# Mutating a minibinder against an Actinomycetes cold-shock protein

The binder covered a patch of β-strands and adjoining loops on a cold-shock protein from Actinomycetes. This surface mixed leucines, a threonine and a glycine with charged side chains.

Target sequence: MGERSSEPDRPRSRQATVAEFDPDTGAGAVLHDNGQREDFPGSAFGAGGLRLLRLGQRVRLDYDALGPCRVTLITLA

Starting 83-residue binder: HPGFDIEKMFRSNAEYAEENGMSGEELVKDIVEQYEQMGGPSRDYMDEYMKNDPDFQKFLEEAKSMSISEAEEAFKKFLESRQ

Backbone model:
């Protein structure tokens, strides 16, 4: 039962606040808690299963080897 | 460049609310809930409006009884009073 219990060695995530969002492409940007801005592609938004993002939403960005790969809402914790 | 902006934040939420047929009350509720979840510099920035700006607090309270279009106009007037 534990064959898939371990996480990949490189999964990481960061918490942030949505600063930009393009509803046509799903691409946008966040402001990290240290003030850094980071862009995310529409594919990362699509992977999170959200209908859209609003500026001010608290999100988690998940990363893979290519960069941000998934955006989800923090409040699910 | 600034990472977070009250004008962009409000406009984004108002556009969402209008697209979804929401009331001004629902718009304000969403903004408050987002604020309650914010951390770091975004929270510090929003504290200046949500806690330290009586005019913004009054605007939000009044917006609860407005349509989204009326709330957008009232927000524009709030911003102009800051210039």
């Amino acid at each position: 039962m534990g064959e898939r219990s371990s996480e990949p060695d490189r999964p990481r995530s960061r918490q942030a606040t949505v600063a930009e969002f393009d509803p046509d492409t799903g691409a946008g940007a966040v402001l990290h808690d240290n003030g850094q801005r980071e862009d995310f592609p529409g594919s990362a938004f699509g992977a999170g299963g959200l209908r859209l993002l609003r500026l001010g939403q608290r999100v988690r960005l998940d990363y893979d080897a290519l960069g941000p790969c998934r955006v989800t809402l923090i409040t699910l914790a | 460049h600034p990472g977070f902006d009250i004008e962009k934040m409000f406009r984004s939420n108002a556009e969402y609310a209008e697209e979804n047929g929401m009331s001004g009350e629902e718009l304000v509720k969403d903004i408050v809930e987002q604020y309650e979840q914010m951390g770091g510099p975004s929270r510090d920035y929003m504290d200046e409006y949500m806690k330290n700006d009586p005019d913004f607090q009054k605007f939000l309270e009044e917006a609860k009884s407005m349509s989204i279009s009326e709330a957008e106009e009232a927000f524009k007037k709030f911003l102009e009073s800051r210039q």

All structures and binding outcomes here were computed, not measured.

At the start, the binder's first helix lay against target Leu52, Arg54 and Leu55, its second against target Arg54 and Gly56 to Arg58, and its third against target Thr17, Asp33 and Gly35. Each step mutated the best design so far, called the template.

## Step 1: I6L, Q34L and R82K

Placed in the starting design, I6L, Q34L and R82K seemed favorable to predicted binding. Only position 34, in helix 2, kept steady contact with the target. Like the glutamine before it, leucine rested on target Gly56 and Gln57, while binder Asn13 gained a hydrogen bond to target Arg54. A nonpolar side chain may suit the surface that glycine leaves exposed, although the mutations were not tested separately. All three entered the template.

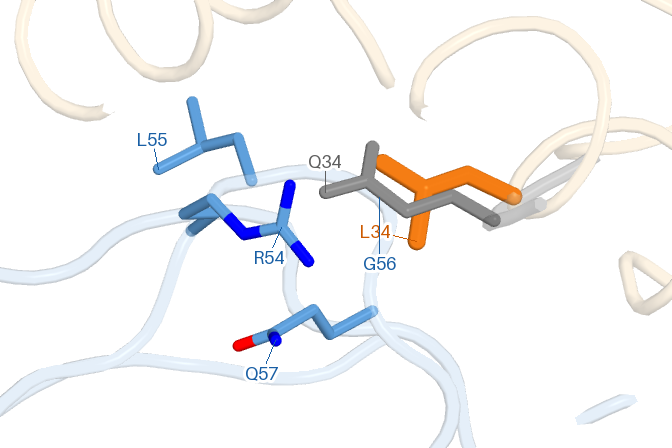
Q34L beside target Arg54 to Gln57, with the old side chain gray, the new one orange and target residues blue. Throughout, dashed lines are the polar contacts of just the one model drawn; the discussion ignores those that don't recur across predictions.

## Step 2: K8Y and L34E

The K8Y and L34E changes badly hurt predicted binding and were discarded. Binder Lys8, in helix 1, had only grazed target Glu20 and Leu55, whereas Leu34 had covered target Gly56 and Gln57. The variant could not be placed reliably. Burying a charged glutamate could have been costly, but the bulky tyrosine may also have contributed.

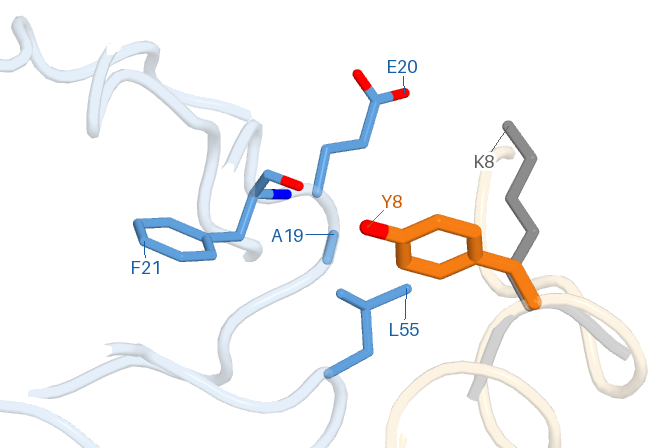
K8Y, overlaid on the earlier pose, near target Glu20 and Leu55.

## Step 3: P2S and Y16W

Following P2S and Y16W, the binder was predicted to bind about as strongly as before. In helix 1, tryptophan lay against target Leu52 and Arg54 just as tyrosine had, suggesting that either aromatic ring could cover their hydrocarbon portions. Serine in the opening loop lost proline's glancing contact with target Leu31 and Arg37. The template was unchanged.

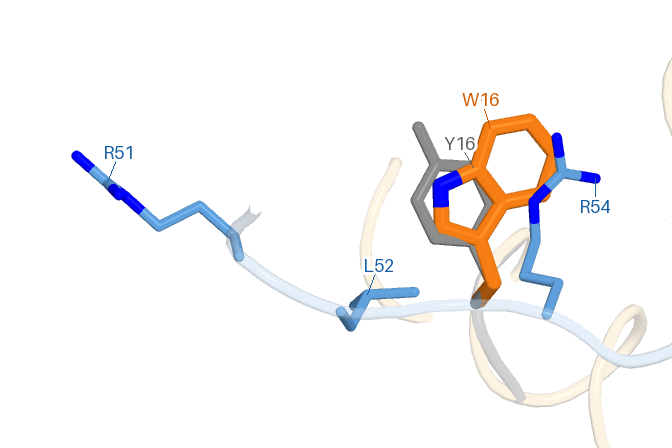
Y16W beside target Arg51, Leu52 and Arg54.

## Step 4: M9V, S12E and S42N

In the model, M9V, S12E and S42N left the binder far worse at binding, and none was kept. In helix 1, Met9 and Ser12 had both touched target Leu55, with the serine hydrogen-bonding to its backbone. Ser42, in helix 3, had met target Thr17. No dependable complex emerged, but glutamate is longer than serine and lacks its hydroxyl, so it plausibly disrupted that close fit.

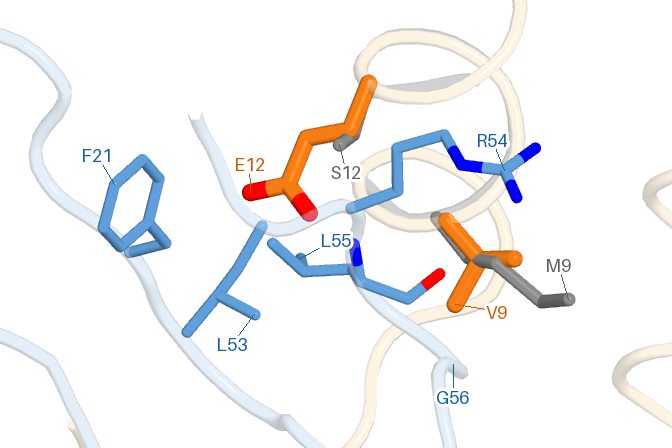
S12E and M9V, overlaid on the earlier pose, near target Arg54, Leu55 and Gly56.

## Step 5: Y16I and L34H

With Y16I and L34H engineered in, the binder became a far looser predicted partner. Binder Ile16 merely brushed target Arg54 and lost Leu52, while His34 moved to target Arg54 and Leu55, hydrogen-bonding to the latter's backbone. Binder Ser12 lost its own bond to that backbone, and Asn13 lost its hold on target Arg54. The new bond apparently could not repay these losses, and the template stood.

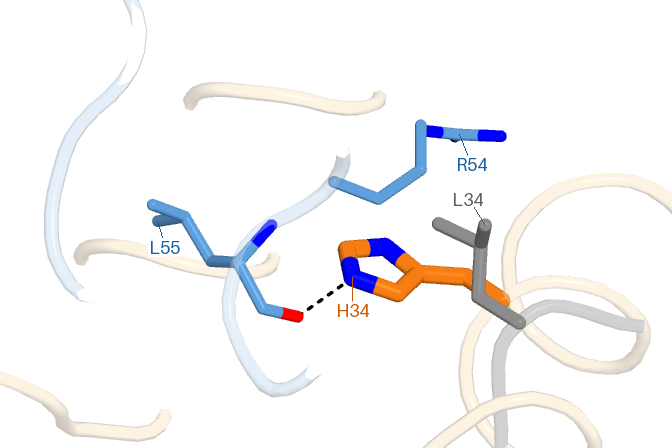
L34H near target Arg54 and Leu55, with the old binder overlaid on the new pose.

## Step 6: L34Q and Q37A

In the template, L34Q and Q37A seemed unfavorable to modelled binding and were dropped. Binder Gln34 touched target Gly56 but not Gln57, and the bond from binder Asn13 to target Arg54 vanished. Ala37, in helix 2, preserved contact with target Arg58 and added a hydrogen bond through its own backbone. The losses therefore pointed tentatively to position 34.

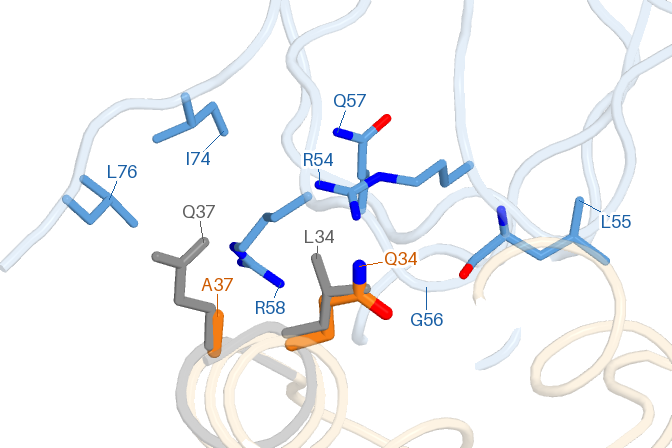
L34Q and Q37A beside target Gly56, Gln57 and Arg58.

## Step 7: N13F and D30E

The N13F and D30E changes severely hurt computed binding, so neither was retained. Binder Asn13 had hydrogen-bonded to target Arg54 and the Leu55 backbone, while Asp30, in helix 2, formed a salt bridge with the same arginine. Phenylalanine's side chain cannot make those hydrogen bonds, and glutamate holds its charge farther out. Either could explain why no convincing binding arrangement was found.

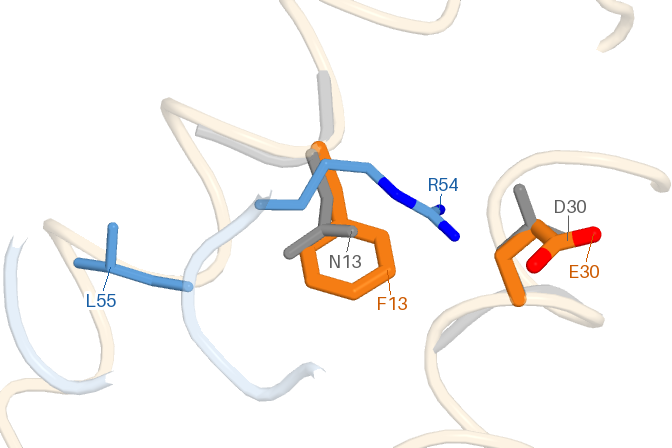
N13F and D30E, overlaid on the earlier pose, near target Arg54 and Leu55.

## Step 8: L34A and S42N

After L34A and S42N, the binder was expected to bind far more weakly, and the template stayed. The variant's position on the target was uncertain. Alanine may have been too short to replace leucine over target Gly56 and Gln57, and asparagine too bulky to replace serine against target Thr17.

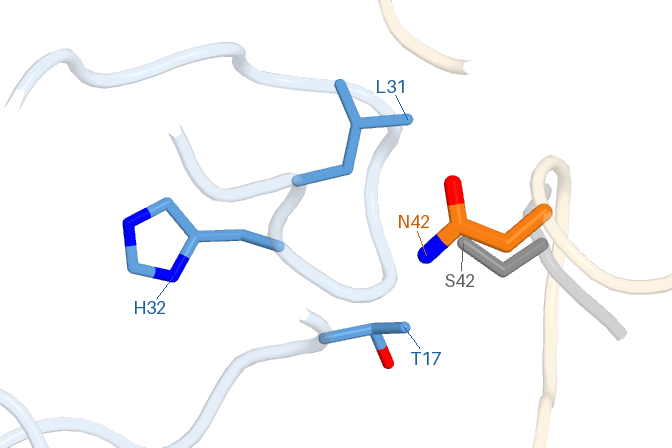
S42N beside target Thr17, Leu31 and His32.

## Step 9: H1Q and L34Q

As modelled, H1Q and L34Q left the binder worse at binding and were set aside. Neither residue at position 1 engaged the target steadily. Binder Gln34 still reached target Gly56 and Gln57, but Asn13 again lost its bond to target Arg54. This repetition strengthened the inference that leucine supported the neighboring polar contacts.

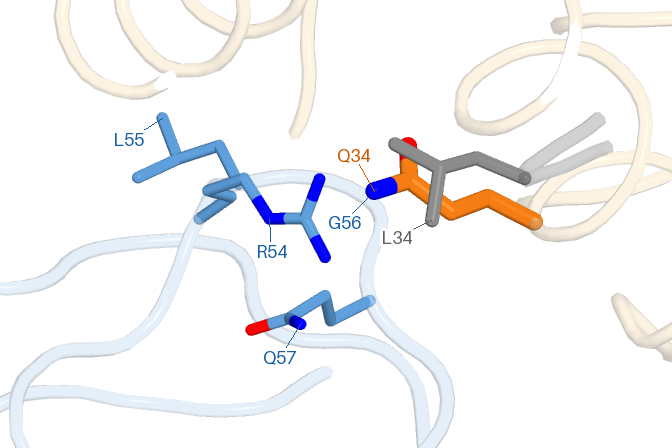
L34Q beside target Arg54 to Gln57.

## Step 10: S12F and L34R

Building in S12F and L34R gave the target a much looser predicted partner, which was not kept. No reliable structure showed why. Phenylalanine removed the binder hydroxyl beside the backbone of target Leu55, and arginine would have replaced leucine on target Gly56 with a positive charge near target Arg54. Both were plausible penalties.

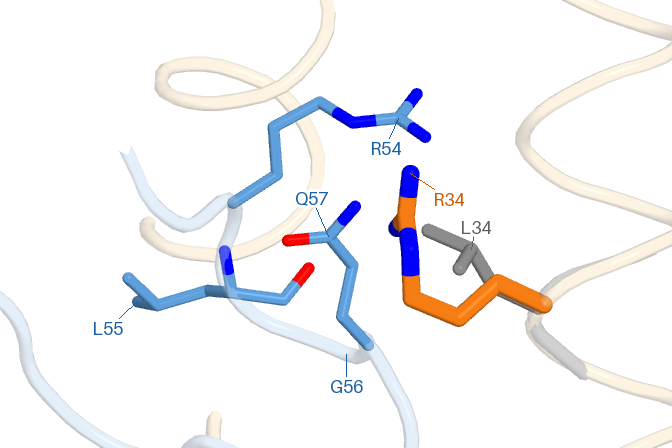
L34R, overlaid on the earlier pose, near target Arg54 to Gln57.

## Step 11: F4A, M9Q and Y16W

Together, F4A, M9Q and Y16W seemed highly unfavorable to predicted binding and were rejected. Phe4, in the binder's opening loop, had covered target Thr17, Ala19 and Gly56, and Met9 had leaned on target Leu55. The variant found no trustworthy placement. Since Y16W had been tolerated in step 3, lost hydrophobic packing at position 4 or 9 was the likelier cause.

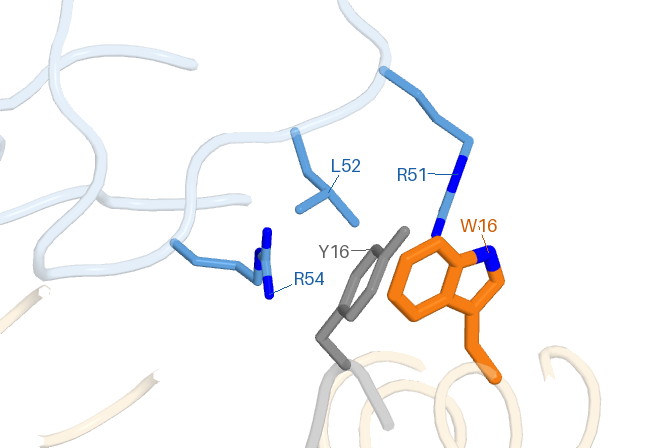
Y16W, overlaid on the earlier pose, near target Leu52 and Arg54.

## Step 12: P2W, M9A and M38N

The P2W, M9A and M38N changes greatly hurt modelled binding and went no further. Binder Pro2 had made only faint contact, but Met9 had covered target Leu55, and Met38, in the loop after helix 2, had spanned target Thr17 and Gly56. Shortening both methionines probably stripped away nonpolar contact, though the complex was too uncertain to confirm this or to clear the tryptophan.

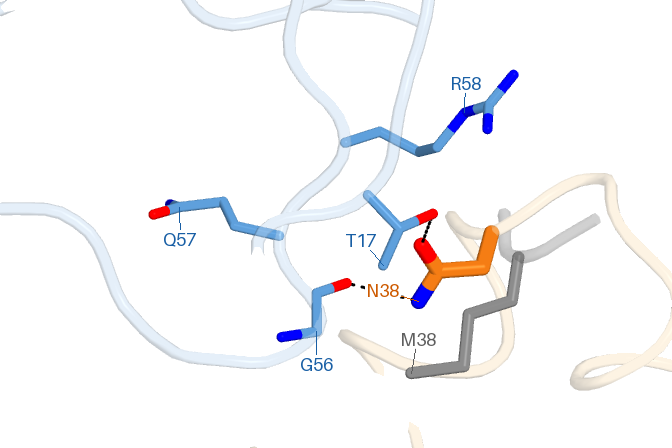
M38N beside target Thr17 and Gly56 to Arg58.

## Step 13: S42A and E72Q

Following S42A and E72Q, the binder was predicted to bind more strongly, and both joined the template. Alanine sat against target Thr17 as serine had, and binder Gln37 gained contact with target Leu76. A small nonpolar residue may better match threonine's methyl group. Position 72, in helix 5, had no steady target contact, but removing its charge could also have mattered.

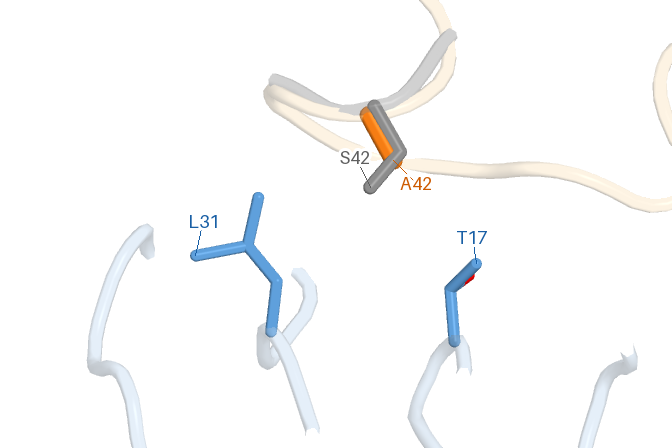
S42A beside target Thr17 and Leu31.

## Step 14: L34V and A42K

In the model, L34V and A42K left the binder much worse at binding, and neither was adopted. Valine kept target Gly56 but lost Gln57, while lysine lost target Thr17. Binder Met38 and Pro41 also lost contacts, as Tyr16, Glu19 and Asp30 gained others along target Leu52 to Arg54. The binder may have tilted toward that loop, perhaps because lysine did not fit where alanine had.

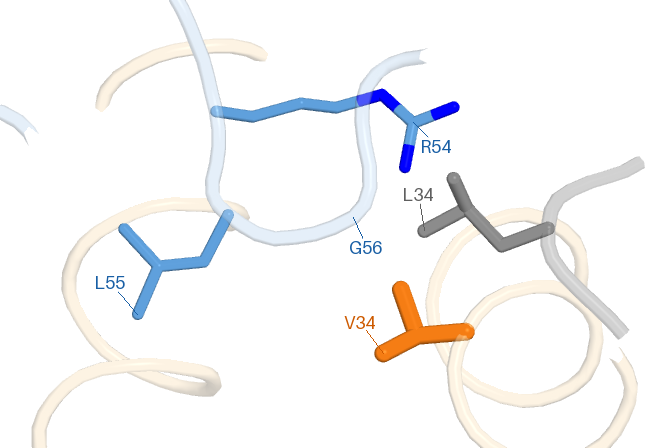
L34V near target Arg54 to Gly56, with the old binder overlaid on the new pose.

## Step 15: M9Y, L34T and P41L

With M9Y, L34T and P41L introduced, the binder was a looser predicted partner, so the template held. Binder Tyr9 kept target Leu55 and added Gly56. Leu41, in helix 3, lost target Leu31 but touched target Asn34 and Gly35 and made a backbone-to-backbone hydrogen bond with Asp33. Binder Thr34, smaller and more polar than leucine, lost target Gln57. The losses may have outweighed the gains.

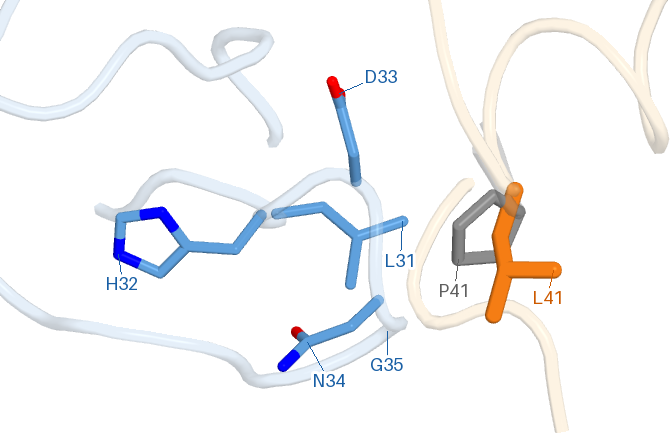
P41L beside target Leu31 to Gly35.

## Step 16: D5S and K29N

Placed in the template, D5S and K29N seemed favorable to computed binding, and both were carried forward. Neither position 5, in the opening loop, nor position 29, in helix 2, touched the target steadily before or after. The contacts did not explain this gain.

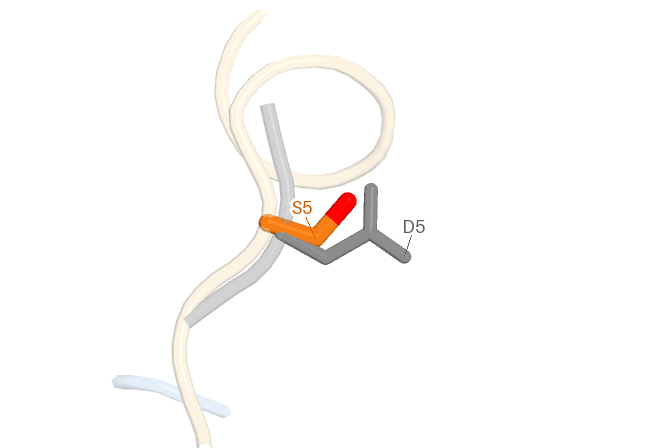
D5S, with no target residue close enough to be drawn.

## Step 17: G3P and K82R

The G3P and K82R changes hurt predicted binding and were discarded. Binder Gly3 had skimmed target Ala19 and Arg37, whereas proline settled on target Leu31. Position 82, in helix 5, still lacked steady contact. Proline may have constrained the loop carrying binder Phe4, but its effect was not separated from the arginine's.

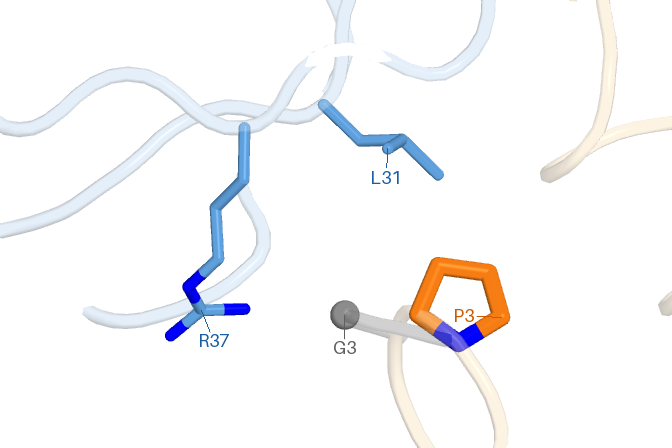
G3P beside target Leu31 and Arg37.

## The resulting design

The best design came from step 16 and carried D5S, I6L, K29N, Q34L, S42A, E72Q and R82K. Its predicted binding was far better than the starting design's, and its interface was modelled with confidence.

Final sequence: HPGFSLEKMFRSNAEYAEENGMSGEELVNDIVELYEQMGGPARDYMDEYMKNDPDFQKFLEEAKSMSISEAQEAFKKFLESKQ

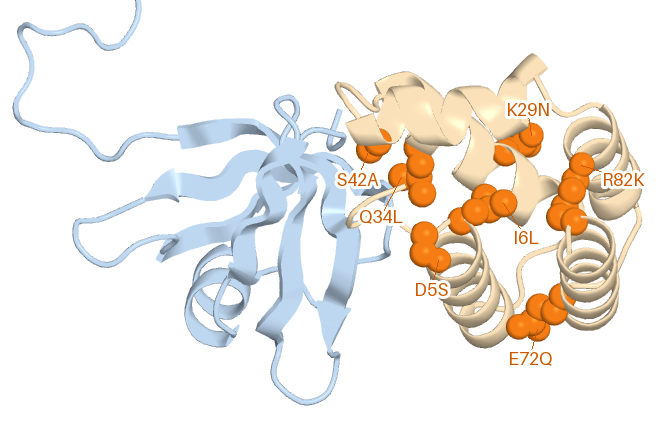
The final complex, with the target pale blue, the binder pale orange and side chains that differ from the start as orange spheres.

## What this target wants

The predictions favored nonpolar cover around target Thr17, Leu55 and Gly56, supplied by binder Phe4, Met9, Leu34 and Met38. Every variant that replaced Leu34 with a smaller, polar or charged residue fared worse, although each also carried other mutations.

Around target Arg54 and the Leu55 backbone, they favored short polar partners: binder Ser12 and Asn13 for hydrogen bonds, and Asp30 for a salt bridge. An aromatic ring, tyrosine or tryptophan, suited binder position 16, and a small residue such as alanine suited position 42. Binder Lys8 paired with target Glu20, while binder Gln37 and Pro41 completed the interface.

The predictions argued against enlarging binder positions 12, 13 or 42, trimming the hydrophobic side chains, or accepting a new contact at the expense of the established hydrogen bonds.